Researcher: The target is CI protein: MRTETIGDRIRARRKELHLTQKELAAKVGVSNVAISQWEKDETAPKGDNLLKLTDALGCNPIYILHGED
The starting antibody Fv is: VH: QVQLVESGGGVVQPGRSLRLSCAASGFTFGDRAMHWVRQAPGKGLEWVAVISHLGLLTYSVDSVKGRFTISRDNSKNTLFLQMNSLRAEDTAVYYCAKNAKYSYYSSALDVWGQGTTVTVSS VL: QSVLTQPPSVSAAPGQKVTISCSGSSSKIGRRYVSWYQQLPGTAPKLLIYDNSKRPSGIPDRFSGSKSGTSTTLGITGLQTGDEADYYCGTLLRSPGTYVFGGGTKLTVL

Predicted starting complex, target first:
């Protein structure tokens, strides 16, 4: 059984908000590729990108990083 | 001291528009999500809308979707509610309220304004 | 219909204890933290309890909160006539990320 990842939480929250990857990328100010890479756990959001991402998703950075609410 | 002061309420005819403002002081406004909450005469509290601390997420109750727009100007420490196509059922006291914690993810609205009254009647 | 259900009214005599329940009627409430608000007549709501059981600075310890499952309770001991108010529970729903209040409970101190 696979443990929930940073990418899993980003994708789940994005889908709850009915956002495409392109729409989320525009809100955060990054490329579509950056969103795809984060959701696949190929890279992780950091710094300002983490702050904008969590603002756009309406969640705590701690939740995205660790899965705690 | 943390303070929220609403303004812009009034008496208007149905179909008209009003813009409410909420001036914030005593805290770092851009670090907090902000809410509008209303209360019709003799009724309970009804949540209206939220805006995230950078403004990248907004959401509102279904009954006002497409008519009301929440916004903020963090450089002026001000929250707004643009209310279009007003209806009699929008008659209420409108409060702005501050989320207690950094980021959106808190259930606590820890500071409230005193409210501004909107009356929609002909 | 409110997602959070509260009794419409409760009453007790000065000095007594009262409890006000707030229960979820939806799976969306689950592990949510609940806040309680006091609204004295003619005034704005004021945060009374947060994170189910914590008191903000300035709230006396005769106000308490607890949670069991999807049900949350506000307790008030040593009732005073000044406690006569409407009380609301509230929580942030995870999806679609909205806030909800219970229907409110009117406390009468007799």

Modeller: All structures and binding outcomes here are computational predictions, not measurements.

Researcher: Numbering each chain sequentially, the first mutant has heavy-chain L54H, L57F, Y104T and Y105N. On the target, the old leucines touch Lys52, Asp55 and Ala56, and the tyrosines Gly58, Cys59 and Asp69. How does it fare?

Modeller: It ranks worse, so the starting design remains the baseline. Its placement is uncertain, and no single replacement can be blamed.

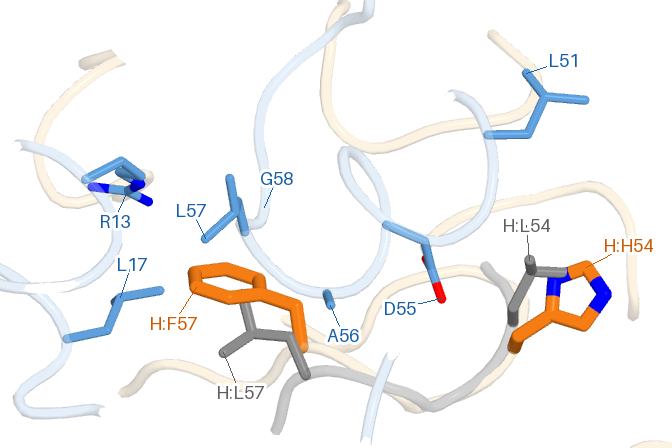
Heavy-chain L57F and L54H near target Asp55 and Ala56, with old side chains gray, new ones orange and target residues blue. Only one of the repeated predictions is pictured each time, with dashes for its possible hydrogen bonds; the text follows the consensus of the predictions, so the two can differ.

Researcher: What about heavy-chain S52T, H53Q and L54G with light-chain S95H? The original heavy-chain residues hydrogen-bond to target Asp55, while the light-chain serine meets target Glu16.

Modeller: The calculation disfavors it and gives no dependable structure. Disturbing the loop around target Asp55 may be costly.

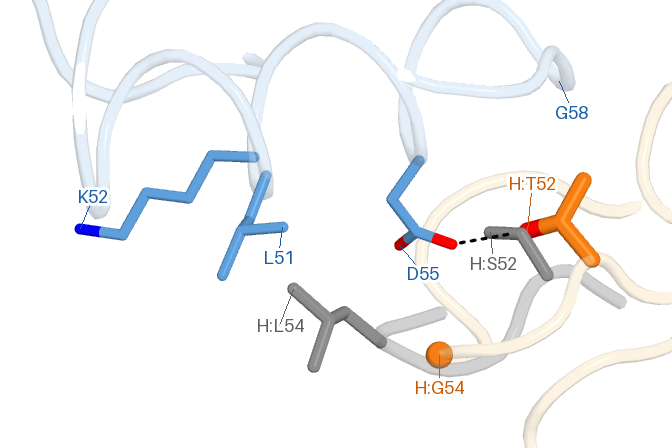
Heavy-chain L54G and S52T beside target Lys52 and Asp55.

Researcher: Take heavy-chain G55S, L56R and Y104E, plus light-chain R94I. On the target, the glycine grazes Asp55, the leucine contacts Lys27, Lys52, Asp55 and Ala56, the tyrosine Gly58, and the arginine Arg13.

Modeller: That ranks far worse. Its contacts are unresolved, but a positive charge near the target's lysines could be repelled.

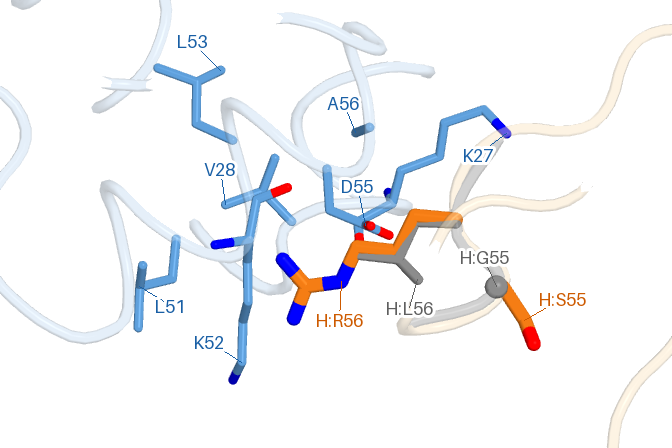
Heavy-chain L56R and G55S overlaid on the baseline pose, near target Lys27, Lys52 and Asp55.

Researcher: And heavy-chain L54R with S103L? The leucine lies against target Lys52 and Asp55; the serine just reaches target Cys59, Asn60 and Pro61.

Modeller: The pair is disfavored and cannot be reliably placed. Arginine may be a poor neighbor for target Lys52.

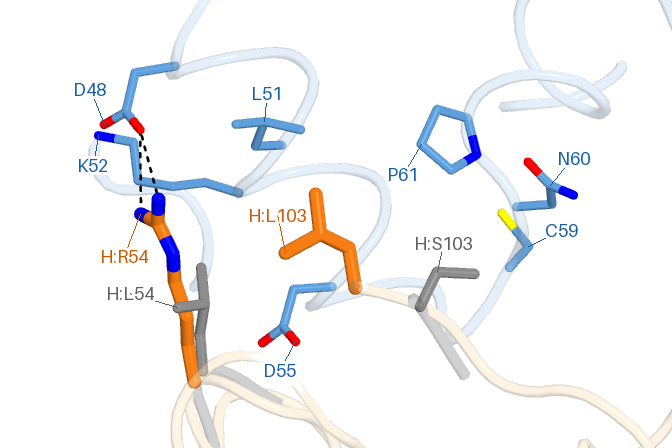
Heavy-chain L54R and S103L with target Lys52, Asp55 and Pro61.

Researcher: Heavy-chain G55L and Y105F replace a glycine skimming target Asp55 and a tyrosine against target Cys59 and Asp69. What happens?

Modeller: This mutant ranks worse, with no clear binding geometry. Perhaps the loop needs glycine's flexibility, though that replacement isn't isolated.

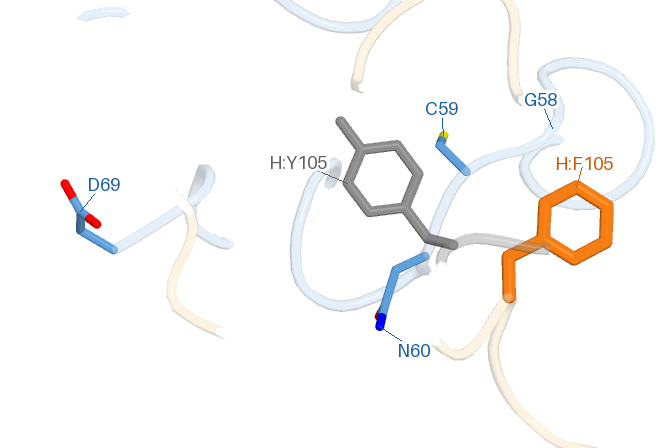
Heavy-chain Y105F near target Cys59 and Asp69.

Researcher: Consider heavy-chain S52Y, L54W, Y104L and Y105K. The serine and leucine hydrogen-bond to target Asp55; the tyrosines cover target Gly58, Cys59 and Asp69.

Modeller: They are predicted to destabilize the complex. No trustworthy arrangement emerges, but large rings might crowd target Asp55.

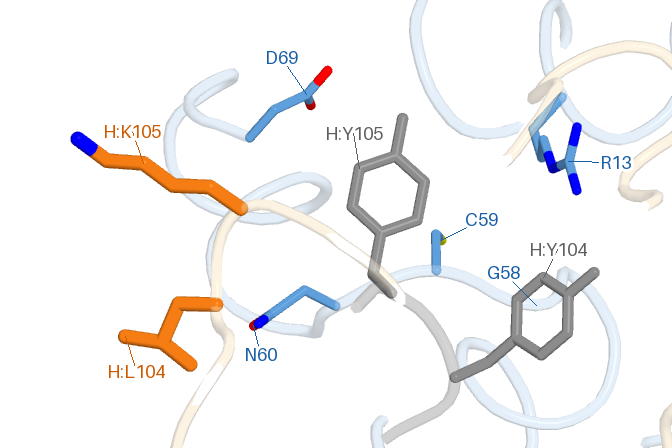
Heavy-chain Y104L and Y105K superimposed on the baseline pose, by target Gly58 and Cys59.

Researcher: What of heavy-chain Y102E, S103L, Y104H and Y105F, all in CDR-H3? Tyr102 brushes target Leu51, while the others lie along target Gly58 to Pro61 and Asp69.

Modeller: The calculation favors this mutant, which becomes the baseline. In the heavy chain, Leu103 rests on target Pro61, His104 meets target Cys59 and Asn60, and Leu54 gains target Leu51. Heavy-chain Phe105 only grazes target Gly58, and the new glutamate has no lasting contact. Leucine against proline's nonpolar ring plausibly helps, but S103L also appeared in a disfavored mutant, so the credit stays with the group.

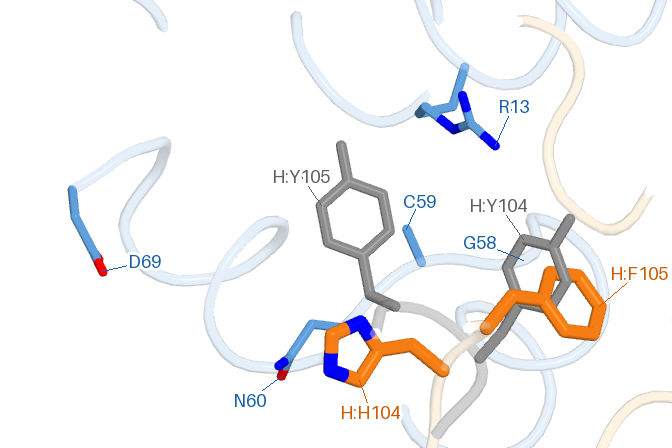
Heavy-chain Y104H and Y105F alongside target Gly58, Cys59 and Asn60.

Researcher: From there, how do heavy-chain S52D and F105Y do? The serine hydrogen-bonds to target Asp55, and the phenylalanine skims target Gly58.

Modeller: They rank far worse, without a reliable structure. Since the tyrosine merely restores a starting residue, I suspect repulsion between the new aspartate and target Asp55.

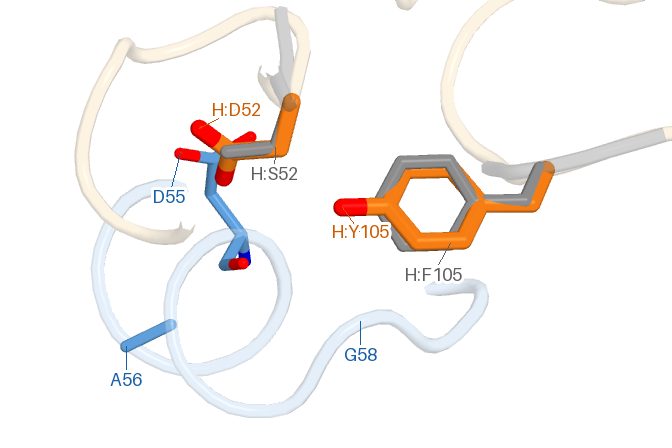
Heavy-chain F105Y and S52D laid over the baseline pose, near target Asp55 and Gly58.

Researcher: Next come heavy-chain S52K, L56D, Y59F and H104F. On the target, the serine and leucine hold the Asp55 region, the tyrosine brushes Leu17, and the histidine touches Cys59 and Asn60.

Modeller: The calculation strongly disfavors them, leaving the contacts uncertain. Losing serine's hydrogen bond and putting an acid near target Asp55 could both hurt.

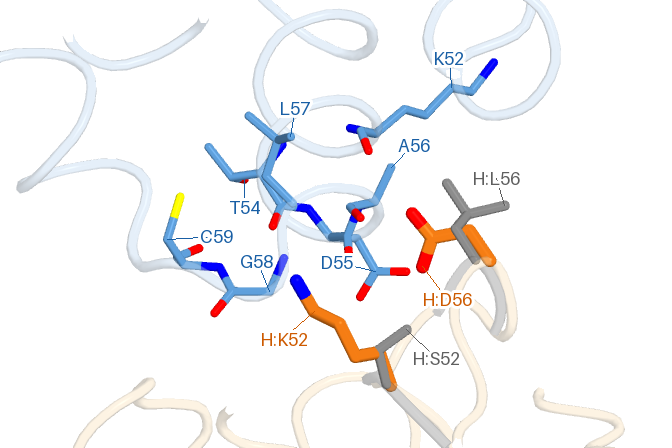
Heavy-chain L56D and S52K overlaid on the baseline pose, beside target Lys52 and Asp55.

Researcher: And heavy-chain T58K with L103Y? The threonine has no stable target contact; the leucine sits on target Pro61.

Modeller: This ranks far worse. The pose is doubtful, but tyrosine may be too bulky where leucine fits.

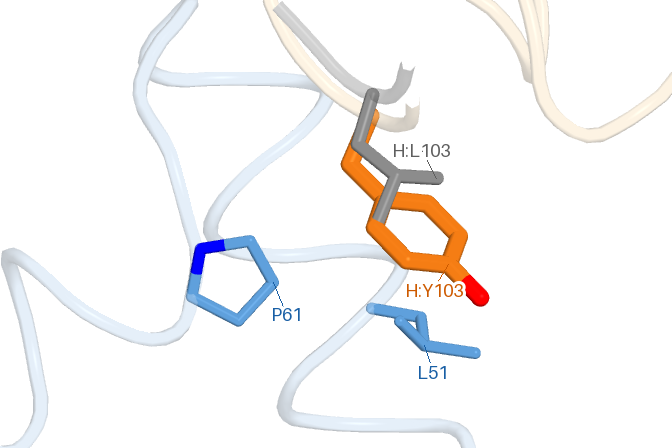
Heavy-chain L103Y with target Leu51 and Pro61.

Researcher: Heavy-chain H53P stands alone. The histidine lies against target Asp55 and hydrogen-bonds to it through backbone and side chain. What follows?

Modeller: It ranks better and joins the baseline. Proline only brushes target Asp55, so contacts don't explain the gain. Its ring may hold the loop in a suitable shape.

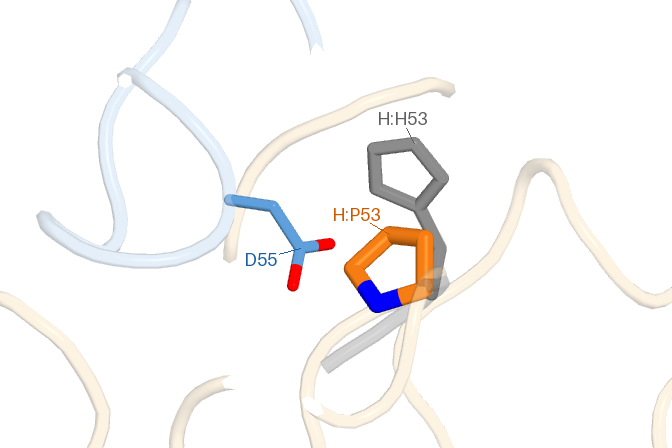
Heavy-chain H53P beside target Asp55.

Researcher: How about heavy-chain L57N, where leucine rests against target Ala56?

Modeller: It is predicted to destabilize the complex greatly. Asparagine still touches target Ala56 and even hydrogen-bonds to its backbone. That bond probably cannot repay the cost of stripping water from an amide and losing leucine's hydrophobic surface.

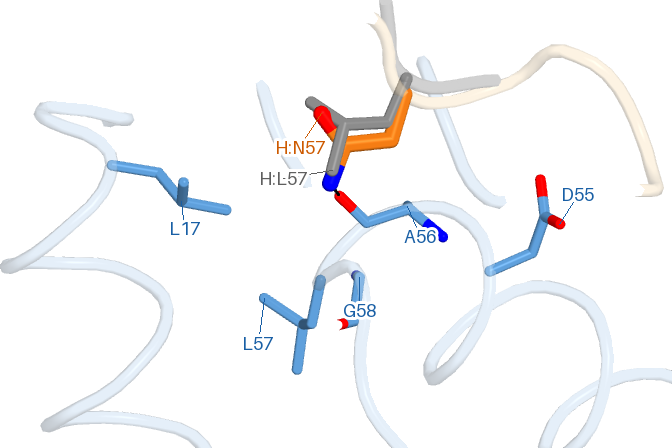
Heavy-chain L57N near target Leu17 and Ala56.

Researcher: Now heavy-chain P53N, L57V and Y59F, with light-chain R31N. The old heavy-chain residues respectively graze target Asp55, contact Ala56 and brush Leu17; the arginine has no steady partner.

Modeller: The ranking is essentially unchanged, so the baseline stays. Heavy-chain Asn53 makes a backbone hydrogen bond to target Asp55, valine keeps target Ala56, and phenylalanine settles against target Leu17. The light-chain asparagine remains unengaged. Valine may preserve the nonpolar character that asparagine lacked there.

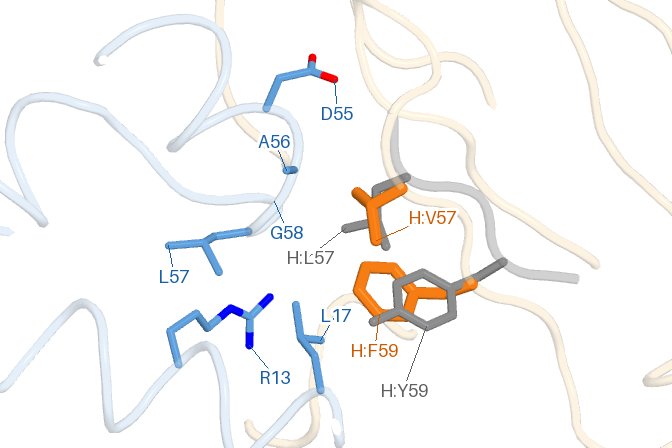
Heavy-chain L57V and Y59F by target Leu17 and Ala56.

Researcher: What does heavy-chain F105T do? The phenylalanine lightly touches target Gly58.

Modeller: It is disfavored. Threonine makes no persistent contact, although heavy-chain Tyr59 now leans on target Leu17. The lost ring may support its own loop, something target contacts wouldn't reveal.

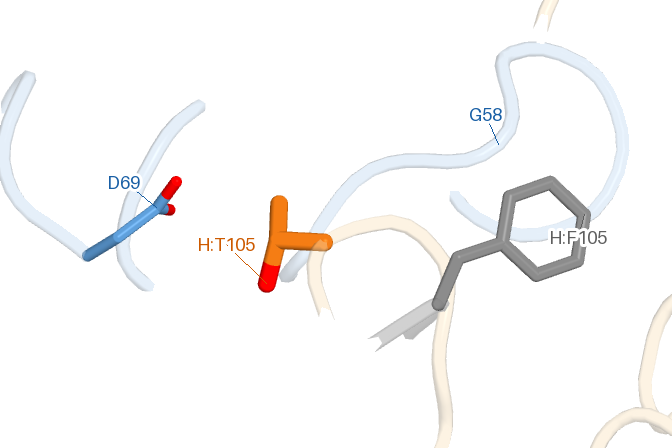
Heavy-chain F105T with target Gly58 and Asp69.

Researcher: And heavy-chain A33F with E102P? Neither old residue consistently touches the target.

Modeller: This mutant ranks far better and becomes the baseline. Phenylalanine covers target Gly58, while proline stays out of steady contact. Heavy-chain Ser52 and Tyr59 gain packing against target Asp55 and Leu17 respectively, and light-chain Arg94 gains a backbone hydrogen bond to target Arg13. Glycine leaves backbone exposed, which may suit a flat ring, and proline may stiffen CDR-H3. Their contributions can't be separated.

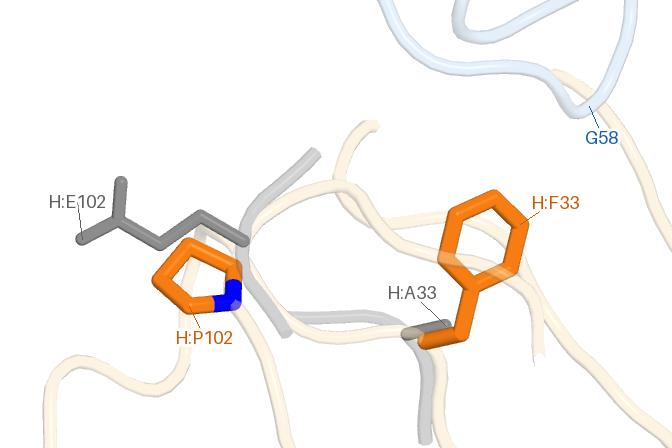
Heavy-chain A33F and E102P with target Gly58.

Researcher: What about heavy-chain P53K and light-chain S95K? The proline just reaches target Asp55, and the serine target Glu16.

Modeller: The pair ranks worse. The heavy-chain lysine forms a backbone hydrogen bond to target Asp55, the light-chain lysine finds no stable partner, and light-chain Pro96 meets target Leu17. However, heavy-chain Ser52, Tyr59 and Leu103 lose their packing, suggesting an unhelpful shift across the interface.

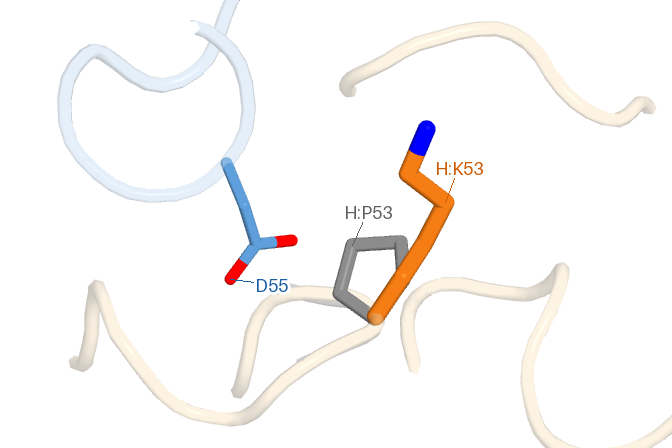
Heavy-chain P53K beside target Asp55.

Researcher: Which design is best overall?

Modeller: The one carrying heavy-chain A33F, H53P, Y102P, S103L, Y104H and Y105F. It ranks far better than the start, with a confidently predicted interface: VH: QVQLVESGGGVVQPGRSLRLSCAASGFTFGDRFMHWVRQAPGKGLEWVAVISPLGLLTYSVDSVKGRFTISRDNSKNTLFLQMNSLRAEDTAVYYCAKNAKPLHFSSALDVWGQGTTVTVSS VL: QSVLTQPPSVSAAPGQKVTISCSGSSSKIGRRYVSWYQQLPGTAPKLLIYDNSKRPSGIPDRFSGSKSGTSTTLGITGLQTGDEADYYCGTLLRSPGTYVFGGGTKLTVL

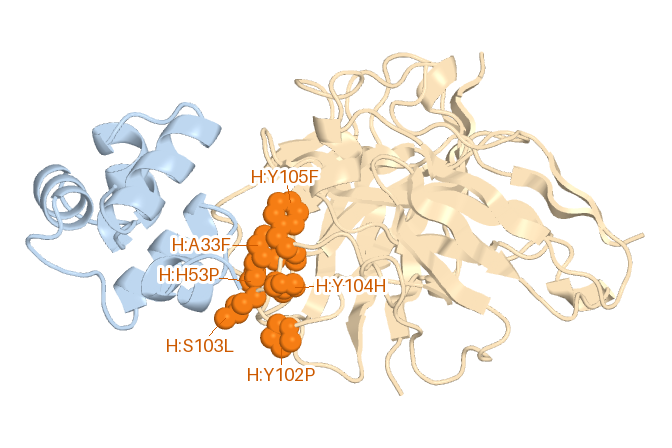
The final complex, with the target pale blue, the binder pale orange and side chains differing from the start as orange spheres.

Researcher: So what does this target want from a binder?

Modeller: The predictions favor a heavy-chain CDR-H2 that surrounds target Asp55 with hydrogen bonds, from a small serine at 52 and the backbone of Leu54, Gly55 and Leu56. Around it they favor nonpolar heavy-chain side chains: leucines at 54, 56 and 57 against target Lys52, Ala56 and Leu17, an aromatic at 59 on target Leu17, phenylalanine at 33 over target Gly58, and leucine at 103 on target Pro61. Light-chain Arg94 adds a salt bridge to target Glu16 and a backbone hydrogen bond to target Arg13, despite that residue's like charge.

Heavy-chain Pro53 and Phe105 are favored with little contact, possibly for loop shape. The clearest thing to avoid is a polar replacement such as asparagine at heavy-chain 57. Charge or extra bulk at heavy-chain 52 and 54 to 56 also looks unfavorable, though that evidence comes only from combined replacements.